# Editing a nanobody against an oxidized purine nucleoside triphosphate hydrolase

Our target was oxidized purine nucleoside triphosphate hydrolase from the Patescibacteria group.

Target sequence: MRPVTLCFLVKDNKVLLAIKKRSLSGFNVAIGKWNGVGGKVDSGETIKAAAVREISEEIGVKTDEKNLEKVGNIKFYFKDKSEWNQEVHIFLVRDWLGDPKESEEMMPKWYSHDEVPFEDMWQDDKHWLPMVLAGKKVEGRFDFINEGSQIDGFDIREI

Starting nanobody, numbered sequentially along the chain: QWQLVESGGGLVQAGGSLRLSCTASGRTSRIPMMGWYRQTAGNEREWVAYIINNGFIIYADSVKGRFTISRDNAKNTVYLQMNSLKPEDTAVYYCAALLELAGFPVGVPPKISWGQGTPVTVSS

A model of the two together, with the target as the first chain:
Amino acid sequence: MRPVTLCFLVKDNKVLLAIKKRSLSGFNVAIGKWNGVGGKVDSGETIKAAAVREISEEIGVKTDEKNLEKVGNIKFYFKDKSEWNQEVHIFLVRDWLGDPKESEEMMPKWYSHDEVPFEDMWQDDKHWLPMVLAGKKVEGRFDFINEGSQIDGFDIREI
Amino acid sequence: QWQLVESGGGLVQAGGSLRLSCTASGRTSRIPMMGWYRQTAGNEREWVAYIINNGFIIYADSVKGRFTISRDNAKNTVYLQMNSLKPEDTAVYYCAALLELAGFPVGVPPKISWGQGTPVTVSS
């Protein structure tokens, strides 16, 4: 199962989200969605190294692997598209250098935990992100059908 | 079940204008992202402009300042106003829509619904 990274910078009861404004290749499934920062783990790269790299690339801040607090491990299963199956490694980050910066593709914004814009996020996030922001660690799975357009079911549990 | 229906193409002299429109006929739910691609003979489709529900608008560099995309969300209709047309703008123009996914499938190519295409010819 393909590993992917997802990181949330947190401070003072706020979480940093970024919205993808543009893709250089045109249409992209992530455009217009608020999310944490992250992506694929490159060949020969550790999961934590990929997380640090993606944070720098997407919002321009520097952090260290030791500042990544693992808070989640969620498996995505796509019934009609099993080649999309992925394991999402979720980290909180509380320490970094620099300020999050808007780029050509990404716009970062701080949200209070009670103002997280779930309606403009991926549909799964409302089922686990509040637990993580409340200090819990999570594990589980989501099952998607209809070429990824619909959640068929999920199991999310505190660990 | 539903389809993209384009109109507004045709023949125009260089420096002229055309307005393309595209409606997601038979769909009642909002489409998060709509836009336009174009294709010349022997080449890949290239994106031209797109607009998303949160108001972001992106243009290809070759059309920036000449083309304007707009959207009527209530009708699931997107428009492309093409001004100062050049012979290089000659192509088949395709309406494109990106349907919403429920989860974040990192690295997945978009599933694009395509219109039939509308030819645009700009004579010199």

Every structure and binding outcome here was predicted by computation rather than measured.

## Leu101→Ile/Ala102→Leu

The first variant, Leu101→Ile/Ala102→Leu in CDR3, underperformed in silico against the starting design, our initial reference. Leu101 had rested on target Val29, Trp122 and Gly148, while Ala102 had made backbone hydrogen bonds to target Gln123 and Gly148. Reshaping this pair may have spoiled a close fit, but the variant could not be placed reliably.

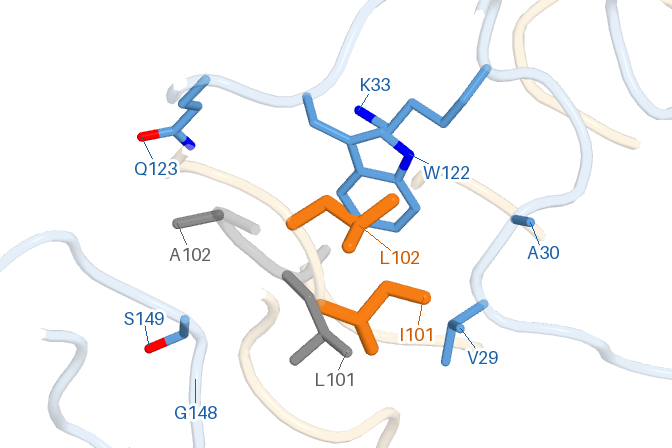
Leu101→Ile/Ala102→Leu overlaid on the reference pose, with old side chains gray, new ones orange, and target residues, including Val29, Trp122 and Gln123, blue. Dashes in these pictures mark polar contacts in a single prediction; only those that persist from model to model count as bonds in the text.

## Glu100→Tyr/Ala102→Leu

Glu100→Tyr/Ala102→Leu was predicted to destabilize the complex. In CDR3, Glu100 had formed a salt bridge with target Lys33, which a neutral tyrosine could not reproduce. With no dependable model of the complex, though, neither edit could be singled out.

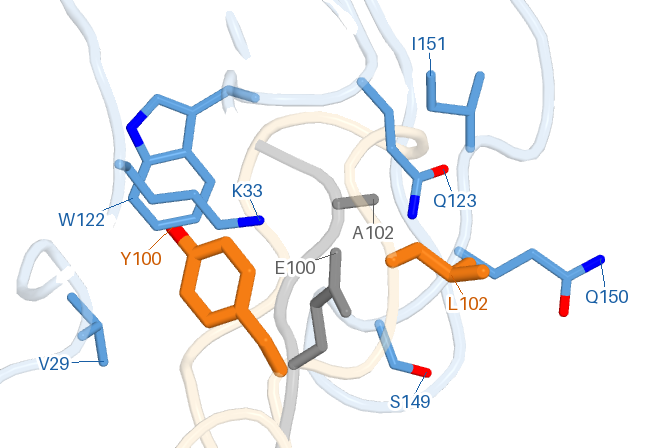
Glu100→Tyr/Ala102→Leu overlaid on the reference pose, near target Lys33, Gln123 and Gln150.

## Pro109→Glu

Pro109→Glu was computed to be favorable, and this variant became the reference. Neither residue touched the target consistently from this CDR3 position. Elsewhere, framework Trp47 gained a hydrogen bond to the backbone of target Leu24, and binder Pro110 left target Phe27. Perhaps removing a rigid proline let the loop settle differently.

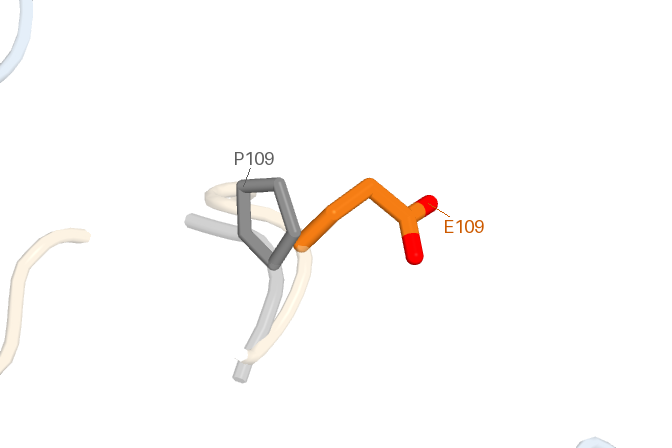
Pro109→Glu, with no target residue near enough to draw.

## Pro32→Tyr/Ala102→Leu

The Pro32→Tyr/Ala102→Leu variant was expected to be a weaker binder. In CDR1, Tyr32 reached target Lys33 and the backbone of Ile31, where proline had made no lasting contact. Leu102 added target Ser149 and Ile151. However, framework Tyr37 and Trp47 lost their hydrogen bonds to the target backbone, which may have outweighed those gains.

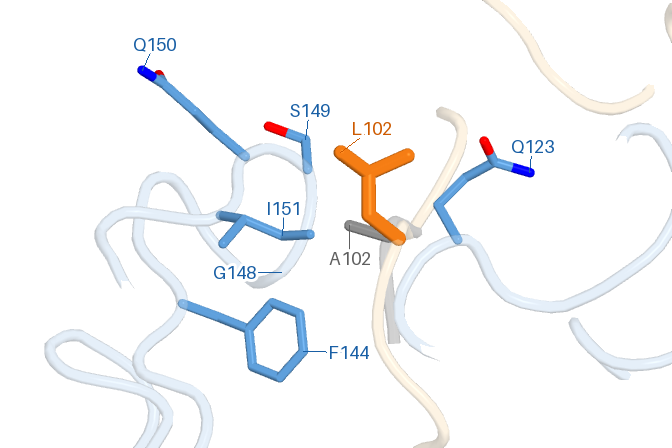
Ala102→Leu beside target Gln123, Phe144, Ser149 and Ile151.

## Leu101→Val/Ala102→Leu

Leu101→Val/Ala102→Leu underperformed by a wide margin in silico. The shorter Val101 kept target Gly148 but lost Val29 and Trp84, and position 102 lost its backbone bond to target Gln123. Binder Phe104 also left target Val29 and Ala30, suggesting that this whole stretch of CDR3 had loosened.

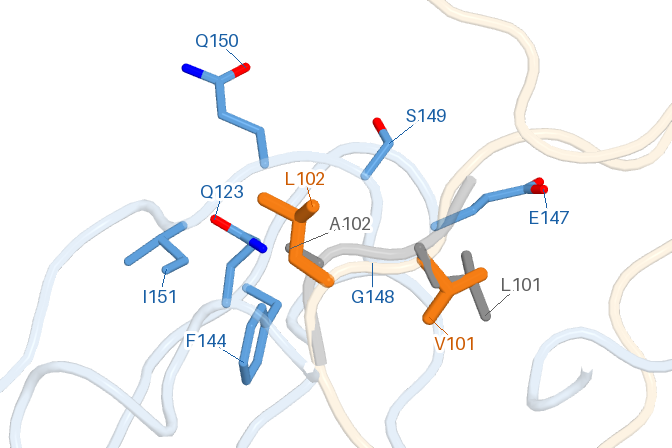
Leu101→Val/Ala102→Leu near target Gln123, Phe144 and Gly148.

## Phe104→Pro

Further along CDR3, Phe104→Pro was expected to hurt. Proline preserved the contact with target Trp122 and the backbone bond to Gln86, but traded Val29 and Ala30 for Phe76. Its small ring probably filled this hydrophobic site less well than phenylalanine had.

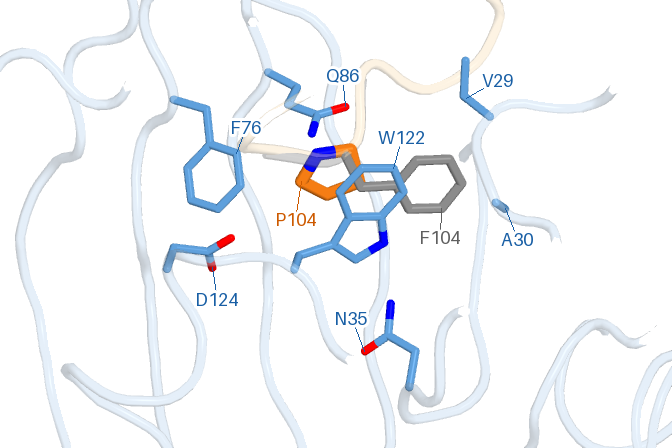
Phe104→Pro among target Val29, Ala30, Phe76 and Trp122.

## Leu98→His/Phe104→Arg

The CDR3 pair Leu98→His/Phe104→Arg was computed to be unfavorable. His98, like leucine, lay against target Phe27 and Val29. Arg104 found salt bridges with target Asp124 and Asp125 and a hydrogen bond to Asn35, but gave up Val29, Ala30 and the Gln86 bond. The new partners may not have repaid the cost of burying polar side chains.

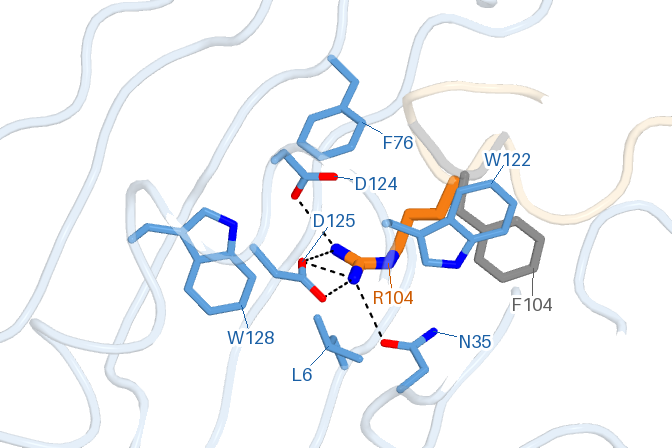
Phe104→Arg with target Asn35, Trp122, Asp124 and Asp125.

## Met33→Ile/Leu101→Val

Met33→Ile/Leu101→Val was predicted to destabilize the complex severely. In CDR1, Ile33 kept target Phe27 but lost Ile31. Val101 again fell short of target Val29 and Trp84. That repeated loss cast suspicion on the valine, although it had not been tested alone.

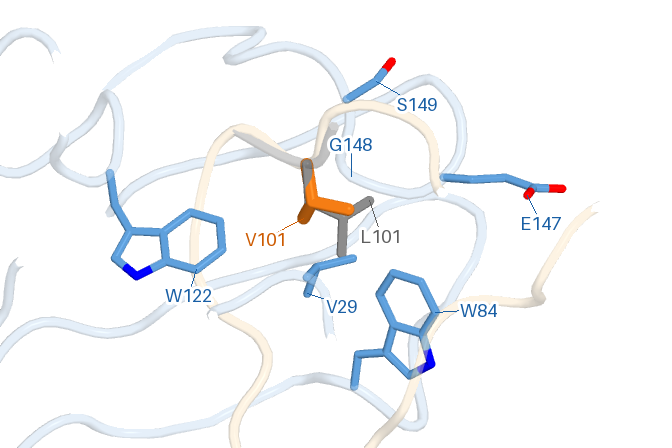
Leu101→Val with target Val29, Trp84 and Gly148.

## Ala102→Leu

On its own, Ala102→Leu underperformed in silico. Leucine kept the backbone bonds and added target Ser149 and Ile151, but neighboring binder Leu101 lost target Trp84. So touching more of the target was not enough: the extra bulk probably nudged the loop out of its preferred seat.

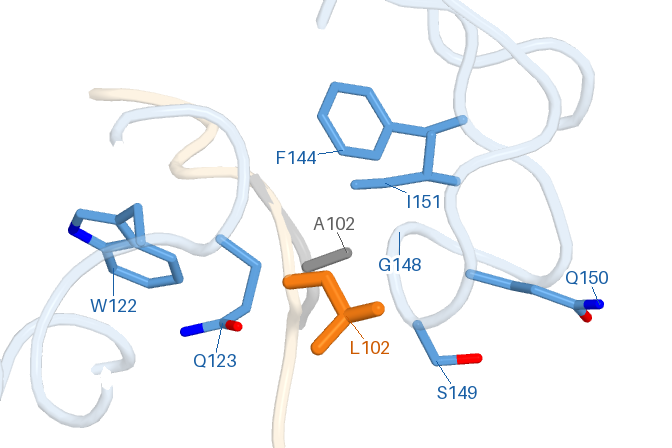
Ala102→Leu among target Gln123, Gly148, Ser149 and Ile151.

## Pro32→Tyr/Leu99→Arg

Pro32→Tyr/Leu99→Arg was predicted to stabilize the complex, and both edits entered the reference. Neither original residue had engaged the target steadily. Now Tyr32 hydrogen-bonded to the backbone of target Ile31 and leaned on Lys33, while Arg99 in CDR3 formed a salt bridge with target Glu147. Together they apparently outweighed hydrogen bonds lost by binder Trp47 and Tyr50.

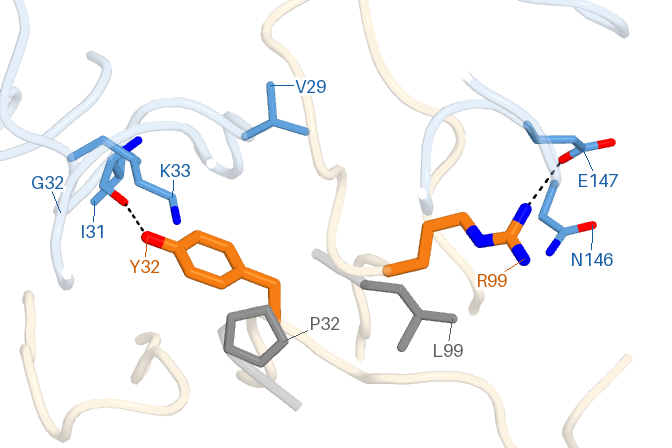
Pro32→Tyr/Leu99→Arg beside target Ile31, Lys33 and Glu147.

## Met33→Ile/Phe56→Leu

Met33→Ile/Phe56→Leu outperformed the reference in silico and replaced it. Ile33 again held only target Phe27, and Leu56 in CDR2 merely grazed target Lys21, Ile31 and Gly32, where phenylalanine had packed. Those losses did not explain the result. Binder Trp47 and Ile52 did regain target Leu24 and Ile31, respectively, so the surrounding surface may have fitted better.

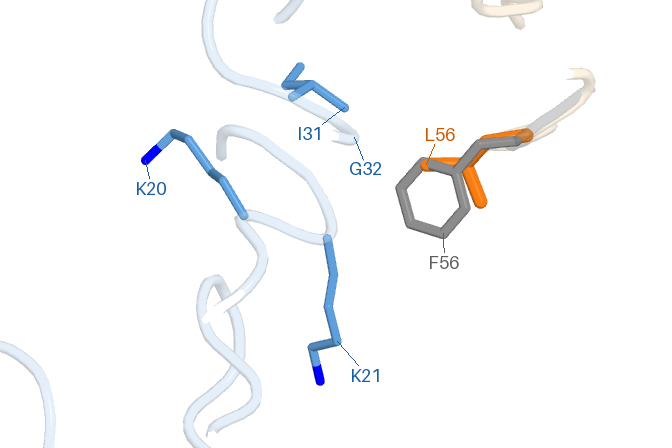
Phe56→Leu near target Lys21, Ile31 and Gly32.

## Ile58→Tyr/Pro110→Val

With Ile58→Tyr/Pro110→Val, the nanobody was expected to be a much weaker binder. Ile58 in CDR2 had touched target Arg22, and Pro110 in CDR3 had sat against target Val29 and Trp84. Added bulk or lost loop rigidity could have been responsible, but no trustworthy pose emerged to tell us.

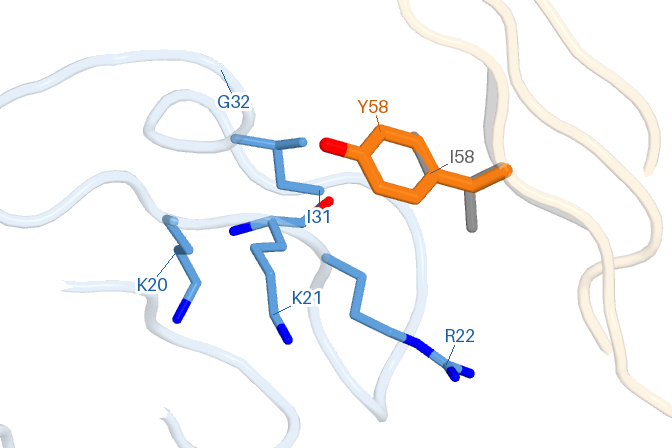
Ile58→Tyr overlaid on the reference pose, near target Lys21 and Arg22.

## Tyr32→Phe/Gly107→Lys

Tyr32→Phe/Gly107→Lys was computed to be highly unfavorable. Phe32 stayed against target Lys33 but, lacking a hydroxyl, lost the bond to Ile31. In CDR3, Gly107 had only brushed target Lys40, whereas Lys107 pressed a second positive charge against it. Both the missing bond and the repulsion plausibly contributed.

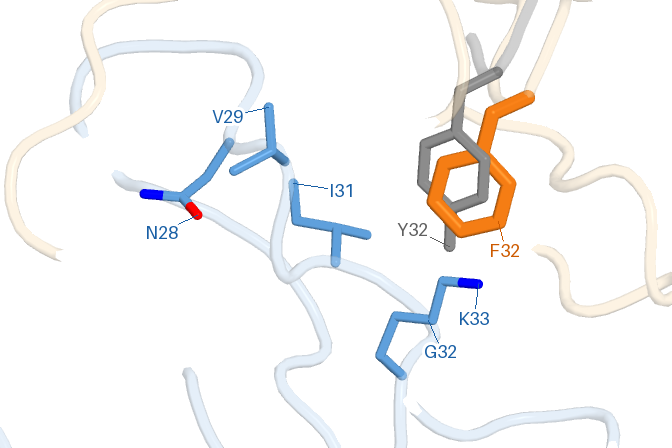
Tyr32→Phe beside target Ile31, Gly32 and Lys33.

## Ile33→Ser/Leu98→Pro

Ile33→Ser/Leu98→Pro was expected to hurt greatly. Small, polar Ser33 scarcely reached target Phe27, and Pro98 kept that ring but lost target Asn28 and Val29. Binder Trp47 also let go of target Leu24 and Gly26. The pair probably thinned the hydrophobic cover over this target loop.

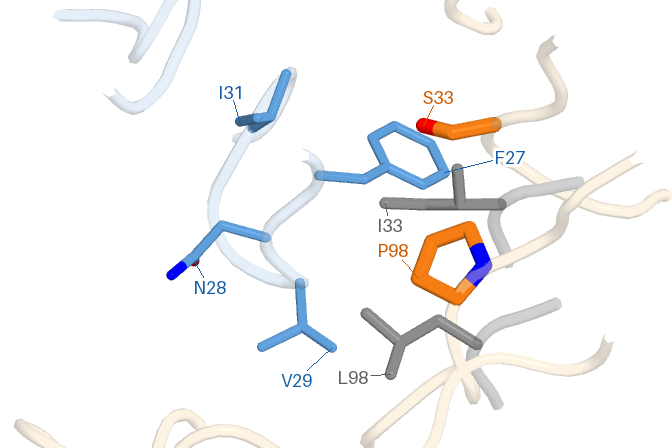
Ile33→Ser/Leu98→Pro around target Phe27, Asn28 and Val29.

## Gly103→Asn/Phe104→Met

In silico, Gly103→Asn/Phe104→Met underperformed heavily. Where glycine had made only glancing contacts, Asn103 packed against target Phe76, Trp122 and Phe144 and hydrogen-bonded to Asp124 and Gly148. But Met104 lost target Ala30 and the Gln86 bond, and binder Leu101 and Pro110 both left target Trp84. CDR3 may have been pushed out of place.

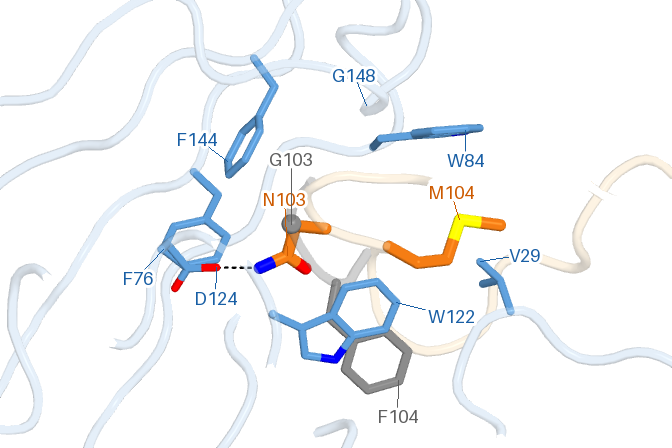
Gly103→Asn/Phe104→Met among target Phe76, Trp122, Asp124 and Phe144.

## Pro32→Tyr/Met33→Ile/Phe56→Leu/Leu99→Arg/Pro109→Glu

The best design carried these five edits and was expected to be a far stronger binder than the starting nanobody. In its confidently modelled interface, Glu109 now hydrogen-bonded to target Asn28.

Final sequence: QWQLVESGGGLVQAGGSLRLSCTASGRTSRIYIMGWYRQTAGNEREWVAYIINNGLIIYADSVKGRFTISRDNAKNTVYLQMNSLKPEDTAVYYCAALRELAGFPVGVEPKISWGQGTPVTVSS

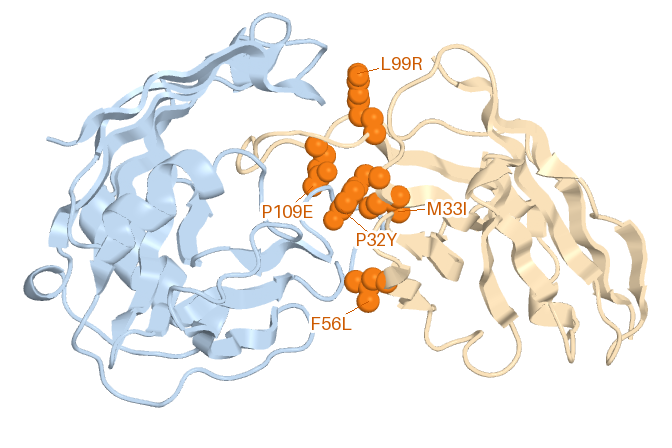
The whole final complex, with the target pale blue, the binder pale orange, and side chains changed from the start as orange spheres.

So what did this target want? The predictions favored a hydrophobic cradle for target Phe27, built from binder Ile33, Tyr37, Tyr50, Ala96, Leu98 and Ile112. In CDR3 they favored leucine at 101, small residues at 102 and probably 103, and phenylalanine at 104, with backbone bonds to target Gln123, Gly148 and Gln86. Binder Pro105, Val108 and Pro110 supplied nonpolar cover for target Trp84. Tyr32, with its hydroxyl, and Arg99, opposite target Glu147, were favored as a pair, as were the aliphatic Ile33 and Leu56.

The predictions argued against leucine at binder position 102 and proline at 104, each tested alone. From paired edits, and so less surely, they also argued against shortening Leu101, putting polar side chains into hydrophobic sites, and setting a positive charge beside target Lys40.